Side-chain changes in a minibinder against a DUF1857-domain protein

The binder covers a surface of a DUF1857-domain-containing protein from leotiomyceta, made up of a short hydrophobic loop, a glycine-rich loop, strand phenylalanines and a helix bearing both nonpolar and charged side chains. The binder itself has 74 residues and four helices. All structures and binding effects described here are computed, and none is measured.

Target sequence: MVTLHLAYTAPINPLSTTPVLTHAQVWAGLQRKIRFAQEFVPVIASCSVLSEEDGVVTRDVVFKPGVGPKEKAREVVRGFGTSWVDFEQEDGSVVKNVISDGADGALYMTYAFEFRFPDLREGSAEAEAQREKLKGTSKMAVEKSIETIRQMVLDGRIKE

Starting binder sequence: QELTDDEMYDRFEEALDRYLAAYKKAKTGGEAEKAEARRLMKEMYARFPELFMPFGFAVKSDAEADALFDSNLQ

This is the structural model for those sequences.
């Protein structure tokens, strides 16, 4: 059993991007991702909100037919102000999506991962290989989420 | 050659669509249809491991890929 921790930060508005996203628009994008995950993640077919109370959303994410080891996953999603969202999986793995100011006055998005791998041994070559894959995953997840939100602002799906 | 993130997602969606079409045929097909779907699934997981990892799709060996495919056809 190994638990891997890793974070990746990307600028929300890299040089020369349009439209320039505001904090409110990015937060609206994260709220949309919580409820319509299929718009952000290609392997997801649908997303069903089971309950929403006190800033906590319980959802079932249904995967496309025959993709992966299961047909659906249940997640508990917690929002913290307009600053970050935690996505907790049934195995206790967590992905944190953070909207942050930077020292340069720009907005940044950070994804922080706590992923459990019960079949991996601490210090093994397999665990190190998995950590390298998680680095790639974190980069792609953050950057693709930002670009998806930008496209949704551009085409009016996000009205903020 | 290294793909950009946008190119990576486009290639992944193409591979996913191809696999899903083959998987549909394999559910009611013979050994040829199953073999093609299995090949495409293995190719997809090997080429795009980063896009599956957040959901626990860490297929680490050919034997695991075969077991996963057989399970998915149930």
């Amino acid at each position: 059993m190994v638990t891997l921790h890793l974070a990746y930060t990307a600028p929300i508005n890299p040089l020369s991007t349009t439209p320039v996203l505001t904090h409110a628009q990015v937060w609206a994008g994260l709220q949309r991702k919580i409820r319509f995950a299929q718009e952000f993640v290609p392997v997801i077919a649908s997303c069903s909100v089971l309950s929403e109370e006190d800033g906590v959303v319980t959802r079932d994410v249904v995967f496309k037919p025959g993709v992966g080891p299961k047909e659906k996953a249940r997640e508990v999603v917690r929002g913290f102000g307009t600053s970050w969202v935690d996505f907790e999986q049934e195995d206790g793995s967590v992905v944190k999506n953070v909207i942050s100011d930077g020292a340069d006055g720009a907005l940044y998005m950070t994804y922080a991962f706590e992923f459990r791998f019960p079949d991996l041994r601490e210090g093994s070559a397999e665990a190190e290989a998995q950590r390298e894959k998680l680095k790639g995953t974190s980069k792609m997840a953050v950057e693709k989420s930002i670009e998806t939100i930008r496209q949704m602002v551009l085409d009016g799906r996000i009205k903020e | 050659q290294e793909l950009t993130d946008d190119e990576m997602y486009d290639r992944f969606e193409e591979a996913l669509d191809r696999y899903l079409a083959a998987y549909k045929k394999a559910k009611t097909g013979g050994e040829a249809e199953k073999a093609e779907a299995r090949r495409l699934m293995k190719e997809m997981y090997a080429r795009f491991p980063e896009l599956f990892m957040p959901f626990g799709f860490a297929v680490k060996s050919d034997a695991e890929a075969d077991a996963l495919f057989d399970s998915n056809l149930q």

Each trial is built on, and compared with, the current lead, initially the starting binder. Changes always refer to the binder, and target residues are marked as such.

Trial 1. Glu13→Thr + Tyr45→Trp replaces a helix 1 glutamate resting on target Pro42 and a helix 2 tyrosine hydrogen-bonded to the backbone of target Gly68. For this variant, the interface is predicted to bind about as well, and the current lead stands. Thr13 keeps the proline contact, while Trp45 bonds to the backbone of target Gly66 and lies against target Val67, apparently trading one hold on the loop for another.

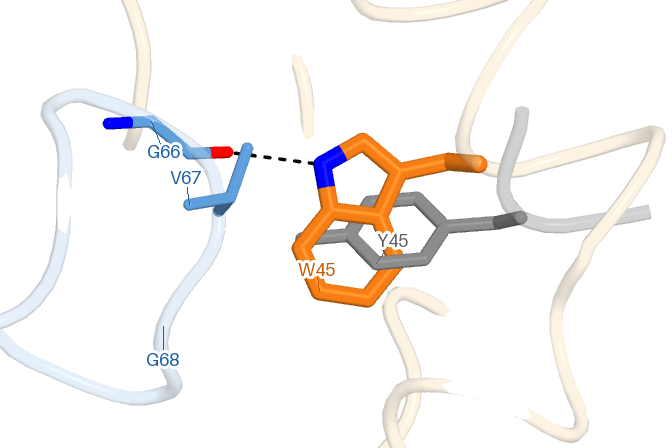
Tyr45→Trp beside target Gly66, Val67 and Gly68, with the old side chain gray, the new one orange and target residues blue. These views use one predicted model apiece and draw its polar contacts as dashes; the text follows the consensus of the predictions, so the two can differ.

Trial 2. Leu20→Tyr + Lys60→His alters a helix 1 leucine touching target Lys64 and Val67 and a loop lysine touching target Leu120. Were the binder to take on both, the expected result would be a loss of binding, so neither is kept. The pose shifts, Tyr20 meets target Ala45, Lys64 and Pro65, and His60 has no stable partner. Binder Tyr19 loses its hydrogen bond to the target, perhaps because the neighboring ring needs more room.

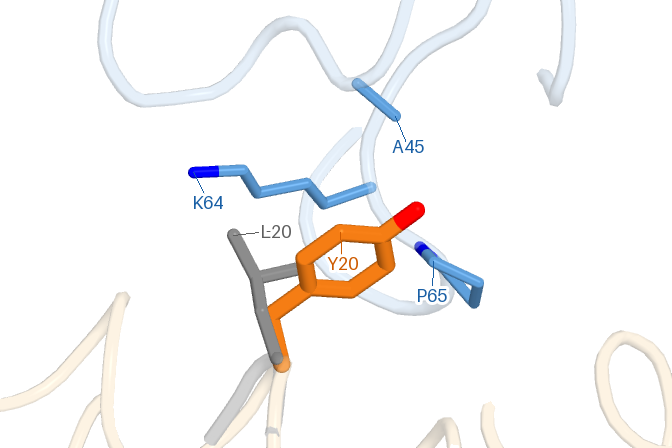
Leu20→Tyr near target Ala45, Lys64 and Pro65, with the old binder overlaid on the new pose.

Trial 3. Asp6→Ser + Glu13→Ser + Tyr23→Phe spans helix 1, where Asp6 grazes target Lys144 and Glu147, Glu13 rests on target Pro42, and Tyr23 covers target Pro65 and Gly66. As a result of these changes, predicted affinity increases, and the variant becomes the current lead. Phe23 preserves the ring's contacts, while both serines only brush the target. The contacts do not explain the gain or single out one change.

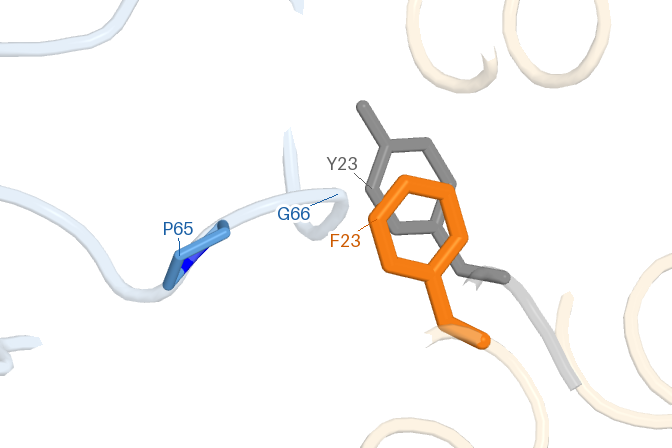
Tyr23→Phe beside target Pro65 and Gly66.

Trial 4. Tyr9→Phe + Phe57→Val alters two aromatic residues. Tyr9 bonds to the backbone of target Phe40 and touches target Pro42 and Lys144, while Phe57, in a loop, covers target Phe63 and Val67 through Lys70. The modelled interface binds worse, and the pair is dropped. Phe9 keeps the packing but cannot form the hydrogen bond, and Val57 reaches only target Pro69. Either the missing hydroxyl or the smaller nonpolar surface could be responsible.

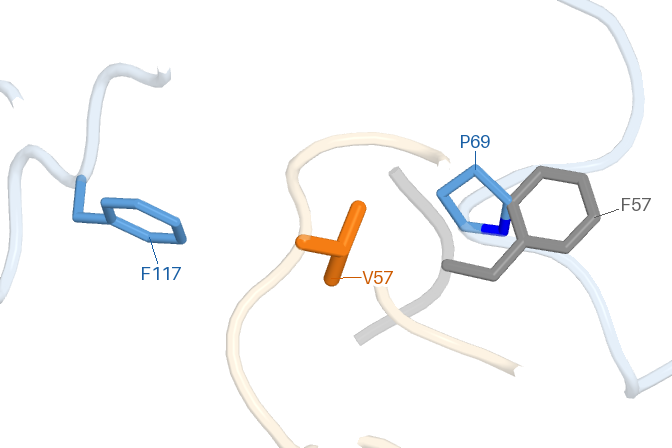
Phe57→Val near target Pro69 and Phe117, with the old binder overlaid on the new pose.

Trial 5. Asp5→Ser, early in helix 1, replaces an aspartate that forms a salt bridge with target Lys139, touches target Met140 and lies near target Glu143. Taking on this change brings a predicted improvement in binding, and it joins the current lead. Ser5 still touches the methionine and now hydrogen-bonds to the glutamate. Replacing repulsion between two acids with a hydrogen bond probably outweighs the lost salt bridge.

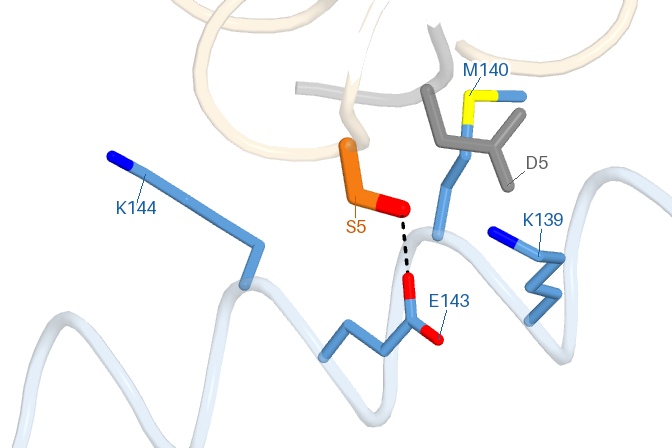
Asp5→Ser among target Lys139, Met140, Glu143 and Lys144.

Trial 6. Ser5→Asp + Leu16→Ser + Leu20→Glu replaces the serine bonded to target Glu143 and two leucines, the first on target Pro42 and Val67, the second on target Lys64 and Pro65. Computed affinity decreases sharply as a result, and the current lead stays. Asp5 regains both its salt bridge and its like-charged neighbor. Ser16 bonds to target Lys64 and the target Pro42 backbone, and Glu20 keeps the leucine's partners. New polar contacts seem unable to repay the renewed repulsion and lost hydrophobic cover.

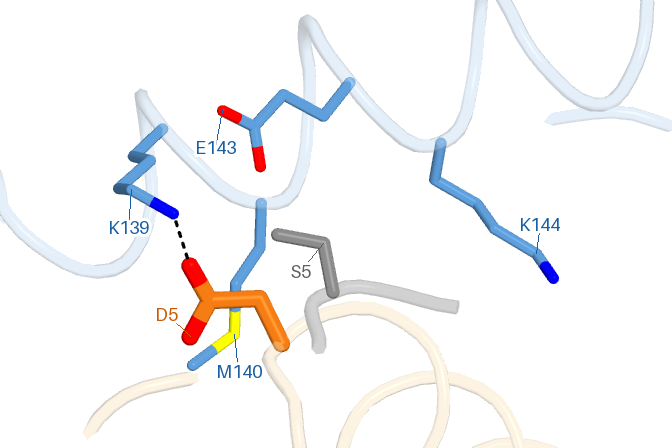
Ser5→Asp among target Lys139, Met140, Glu143 and Lys144.

Trial 7. Ser5→Tyr + Tyr9→Trp + Ser13→Phe enlarges three helix 1 residues. Ser5 contacts target Met140 and Glu143, Tyr9 contacts target Pro42, Met140 and Lys144, and Ser13 skims that proline. This variant is predicted to bind worse and is set aside. Tyr5 bonds to target Glu147 and nearby backbone, Trp9 keeps the same partners, and Phe13 meets target Pro42 and Lys144. The pose shifts and binder Phe12 leaves target Val43, suggesting that the combined bulk disturbs existing packing.

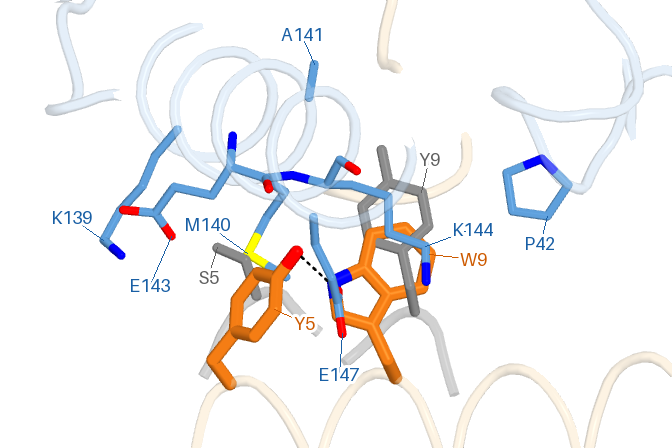
Ser5→Tyr + Tyr9→Trp near target Pro42, Met140, Glu143, Lys144 and Glu147.

Trial 8. Met53→Val + Ala58→Glu replaces a helix 3 methionine lying among target Phe117, Gln130, Lys133, Leu134 and Thr137, and a loop alanine with no lasting contact. With both in place, the expected result is improved binding, and both enter the current lead. Val53 touches target Phe115, Phe117 and Lys133, while Glu58 hydrogen-bonds to target Gln130 and forms a salt bridge with target Lys133. The charge pairing plausibly helps, although its effect cannot be separated from the valine's.

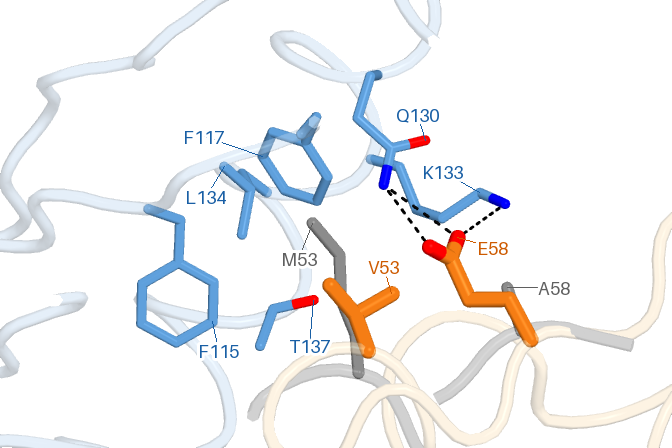
Met53→Val + Ala58→Glu near target Phe115, Phe117, Gln130 and Lys133.

Trial 9. Tyr19→Ala + Phe23→Leu + Glu50→Leu removes two rings from target Gly66, whose backbone also bonds to Tyr19, and a helix 3 glutamate lying along target Lys133, Gly136, Thr137 and Met140. As a result, modelled affinity decreases, and nothing is carried forward. Ala19 falls out of steady contact, whereas Leu23 still reaches the glycine and Leu50 retains most of the glutamate's contacts. Loss of the tyrosine is a likely, though unisolated, contributor.

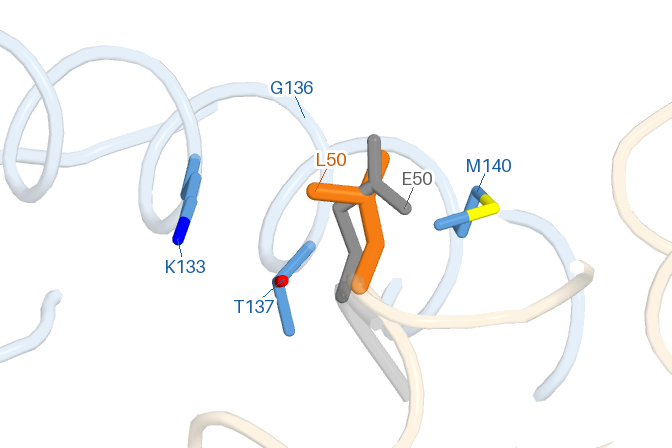
Glu50→Leu beside target Lys133, Gly136, Thr137 and Met140.

Trial 10. Leu16→Glu + Phe55→Pro replaces a leucine on target Pro42, Val43 and Val67 and a helix 3 phenylalanine on target Val41, Val43 and Phe63. For this variant, the computed interface binds worse, leaving the current lead in place. In a shifted pose, Glu16 forms a salt bridge with target Lys64, and Pro55 meets target Phe115, Phe117 and Leu134. Both positions abandon the nonpolar patch around target Val43, which may explain the loss.

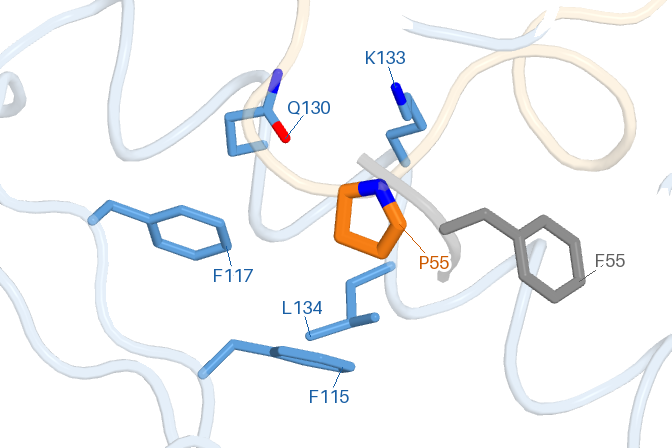
Phe55→Pro near target Phe115, Phe117 and Leu134, with the old binder overlaid on the new pose.

Trial 11. Phe52→Leu + Asn72→Met alters a helix 3 ring in marginal contact with target Val43 and Val67, and a helix 4 asparagine bonded to the backbone of target Gly66 and Gly68. Adopting the pair gives a predicted improvement in binding, and this becomes the current lead. Leu52 remains marginal, while Met72 lies against both glycines without those bonds. Glycines leave backbone accessible to a flexible nonpolar side chain, which may suit methionine, although Leu52 could also contribute.

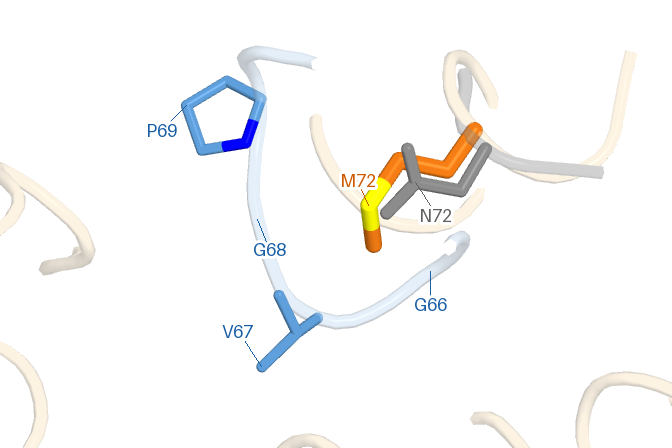
Asn72→Met beside target Gly66, Val67, Gly68 and Pro69.

Trial 12. Tyr19→Leu + Pro54→Tyr replaces the tyrosine bonded to target Gly66 and a helix 3 proline seated on target Phe115 and Thr137. Predicted affinity falls steeply in consequence, and the pair is discarded. Leu19 touches target Gly66 and Val67 without a hydrogen bond, and Tyr54 additionally reaches target Phe113, Leu134 and Ala141. The wider contact may not offset the loss of that bond and of proline's compact, rigid shape.

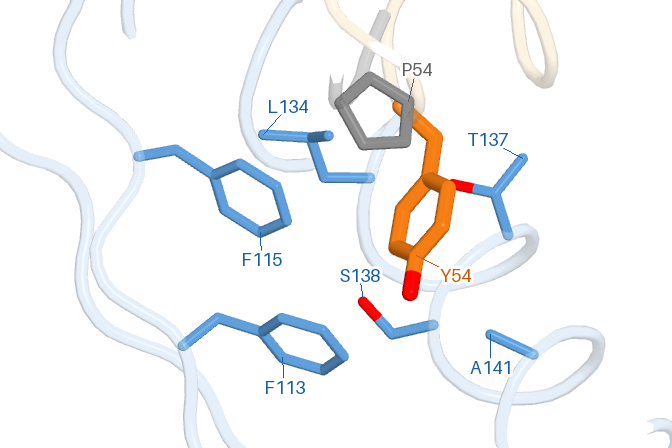
Pro54→Tyr among target Phe113, Phe115, Leu134, Thr137 and Ala141.

Trial 13. Glu50→Gln + Leu68→His alters the glutamate lying along the target helix from Lys133 to Met140, and a helix 4 leucine on target Pro69. Were the binder to accept both, the model would show a loss of binding, so the current lead is retained. Gln50 adds a bond to the backbone of target Lys133 but packs less on target Thr137, and His68 stays on the proline. Removing a negative charge near lysine, or putting a polar ring against proline, could be the cost.

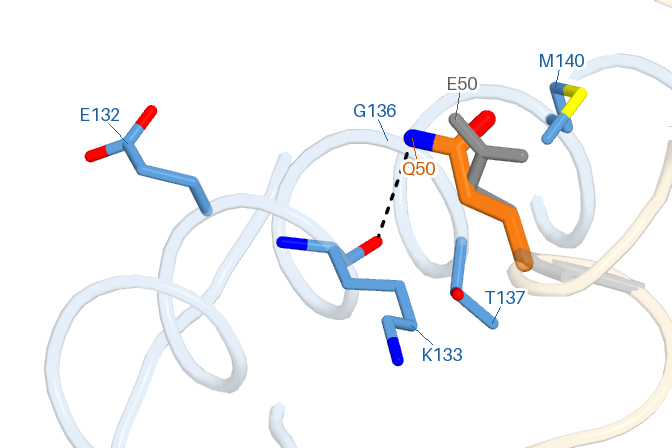
Glu50→Gln beside target Lys133, Gly136, Thr137 and Met140.

Trial 14. Pro54→Phe alone replaces the proline on target Phe115 and Thr137. The resulting interface is expected to bind worse, and the change is not kept. Phe54 reaches the same target residues as Tyr54 in trial 12, while binder Pro49 loses target Lys133 and binder Glu50 loses target Gly136. Both trials suggest that a large ring here unsettles the seating of helix 3, even as it gains contacts of its own.

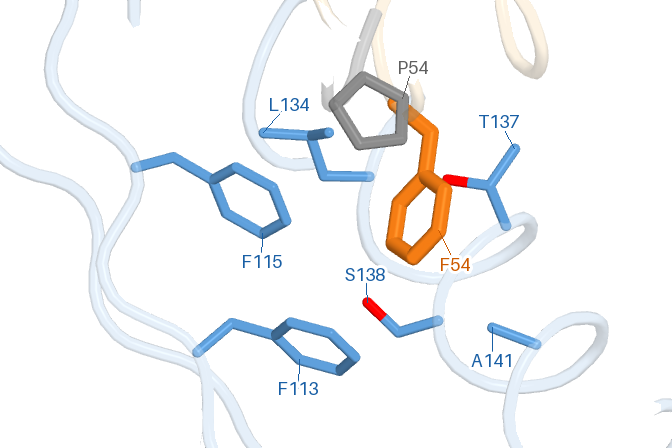
Pro54→Phe among target Phe113, Phe115, Leu134, Thr137 and Ala141.

Trial 15. Phe23→His exchanges the ring covering target Pro65 and Gly66 for a smaller, more polar one. Following this change, computed affinity roughly holds, and the current lead is unchanged. His23 keeps only the glycine contact, implying that the proline contact contributes little at this position.

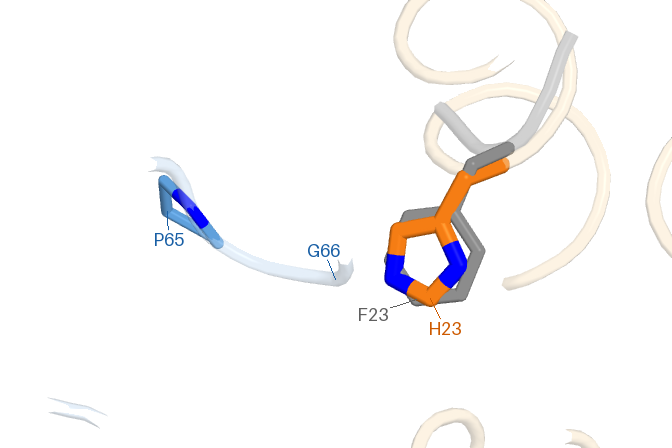
Phe23→His beside target Pro65 and Gly66.

Trial 16. Phe12→Val + Tyr19→Leu + Tyr45→Leu replaces a ring on target Pro42 and Val43 and two tyrosines bonded to the backbone of target Gly66 and Val67, respectively. Were the binder to take on all three, the predicted result would be a large loss of binding, and none is adopted. The complex cannot be modelled reliably, so no new contacts can be assigned. These rings may together support the interface, the binder's fold or both.

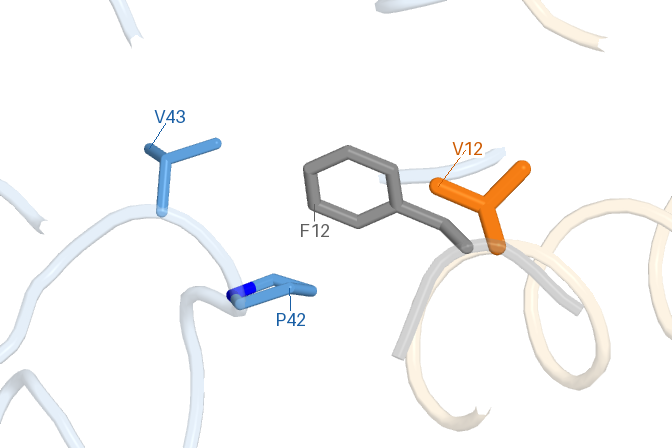
Phe12→Val with target Pro42 and Val43.

Trial 17. Asp10→Tyr + Tyr19→Ser + Glu50→Ile alters a helix 1 aspartate grazing target Lys144, the tyrosine on target Gly66 and the glutamate along the target helix. For this variant, the modelled interface binds far worse, and the current lead stands. Neither Tyr10 nor Ser19 holds a contact, and Ile50 keeps its backbone bond to target Thr137 but no longer packs there. Binder Pro49 and Leu51 also lose contacts, so the hold on both loop and helix probably suffers.

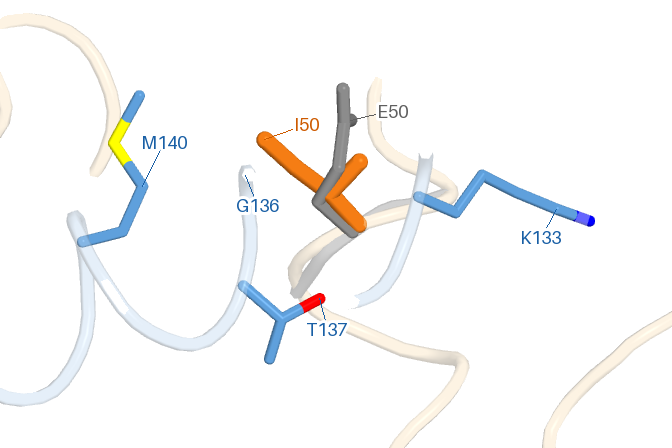
Glu50→Ile beside target Lys133, Gly136, Thr137 and Met140.

Trial 18. Met44→Ala + Phe55→Ile + Glu58→Ala shrinks three side chains. Met44, in helix 2, brushes target Val67; Phe55 covers target Val41, Val43 and Phe63 and bonds through its backbone to target Lys70; Glu58 pairs with target Gln130 and Lys133. As a result of the changes, expected affinity decreases, and they are dropped. Ile55 gains target Val67 but loses target Val41 and Lys70, and the alanines make little or no contact. Reduced packing and the lost salt bridge are both plausible causes.

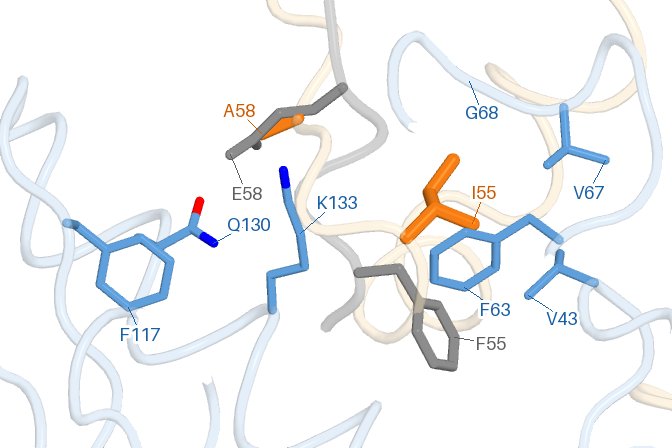
Phe55→Ile + Glu58→Ala near target Val43, Phe63, Val67, Gln130 and Lys133.

The best design overall is that of trial 11, which has a confidently modelled interface and is predicted to bind far better than the start. It carries Asp5→Ser + Asp6→Ser + Glu13→Ser + Tyr23→Phe + Phe52→Leu + Met53→Val + Ala58→Glu + Asn72→Met.

Final binder sequence: QELTSSEMYDRFSEALDRYLAAFKKAKTGGEAEKAEARRLMKEMYARFPELLVPFGFEVKSDAEADALFDSMLQ

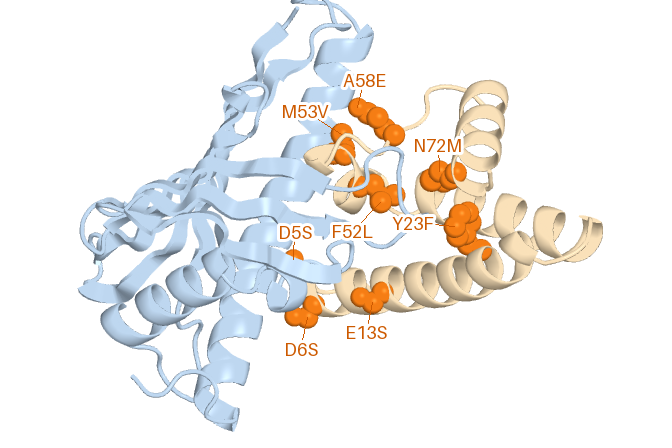
The final complex, with the target pale blue, the binder pale orange and side chains that differ from the start as orange spheres.

The predictions favor nonpolar cover for target Val41, Pro42, Val43 and Phe63, supplied by binder Tyr9, Phe12, Leu16, Phe55 and Phe57. At the target's glycine-rich loop, they favor binder tyrosines at 19 and 45, which can hydrogen-bond to backbone, flanked by Leu20, Phe23, Leu68 and Met72. Histidine at 23 appears tolerated, as does tryptophan at 45 in the starting background, whereas every variant lacking Tyr19 fares worse, though always with other changes present.

Along the target helix, the predictions favor a small, neutral hydrogen-bonding residue at binder position 5, facing target Glu143, and proline over an aromatic ring at 54. Single changes support both preferences. Evidence from combined changes also points to binder glutamates at 50 and 58, near target Lys133, with valine at 53. The models argue against an acid beside target Glu143, polar replacements for binder Leu16, added bulk that displaces the pose, and smaller substitutes for the central aromatic residues.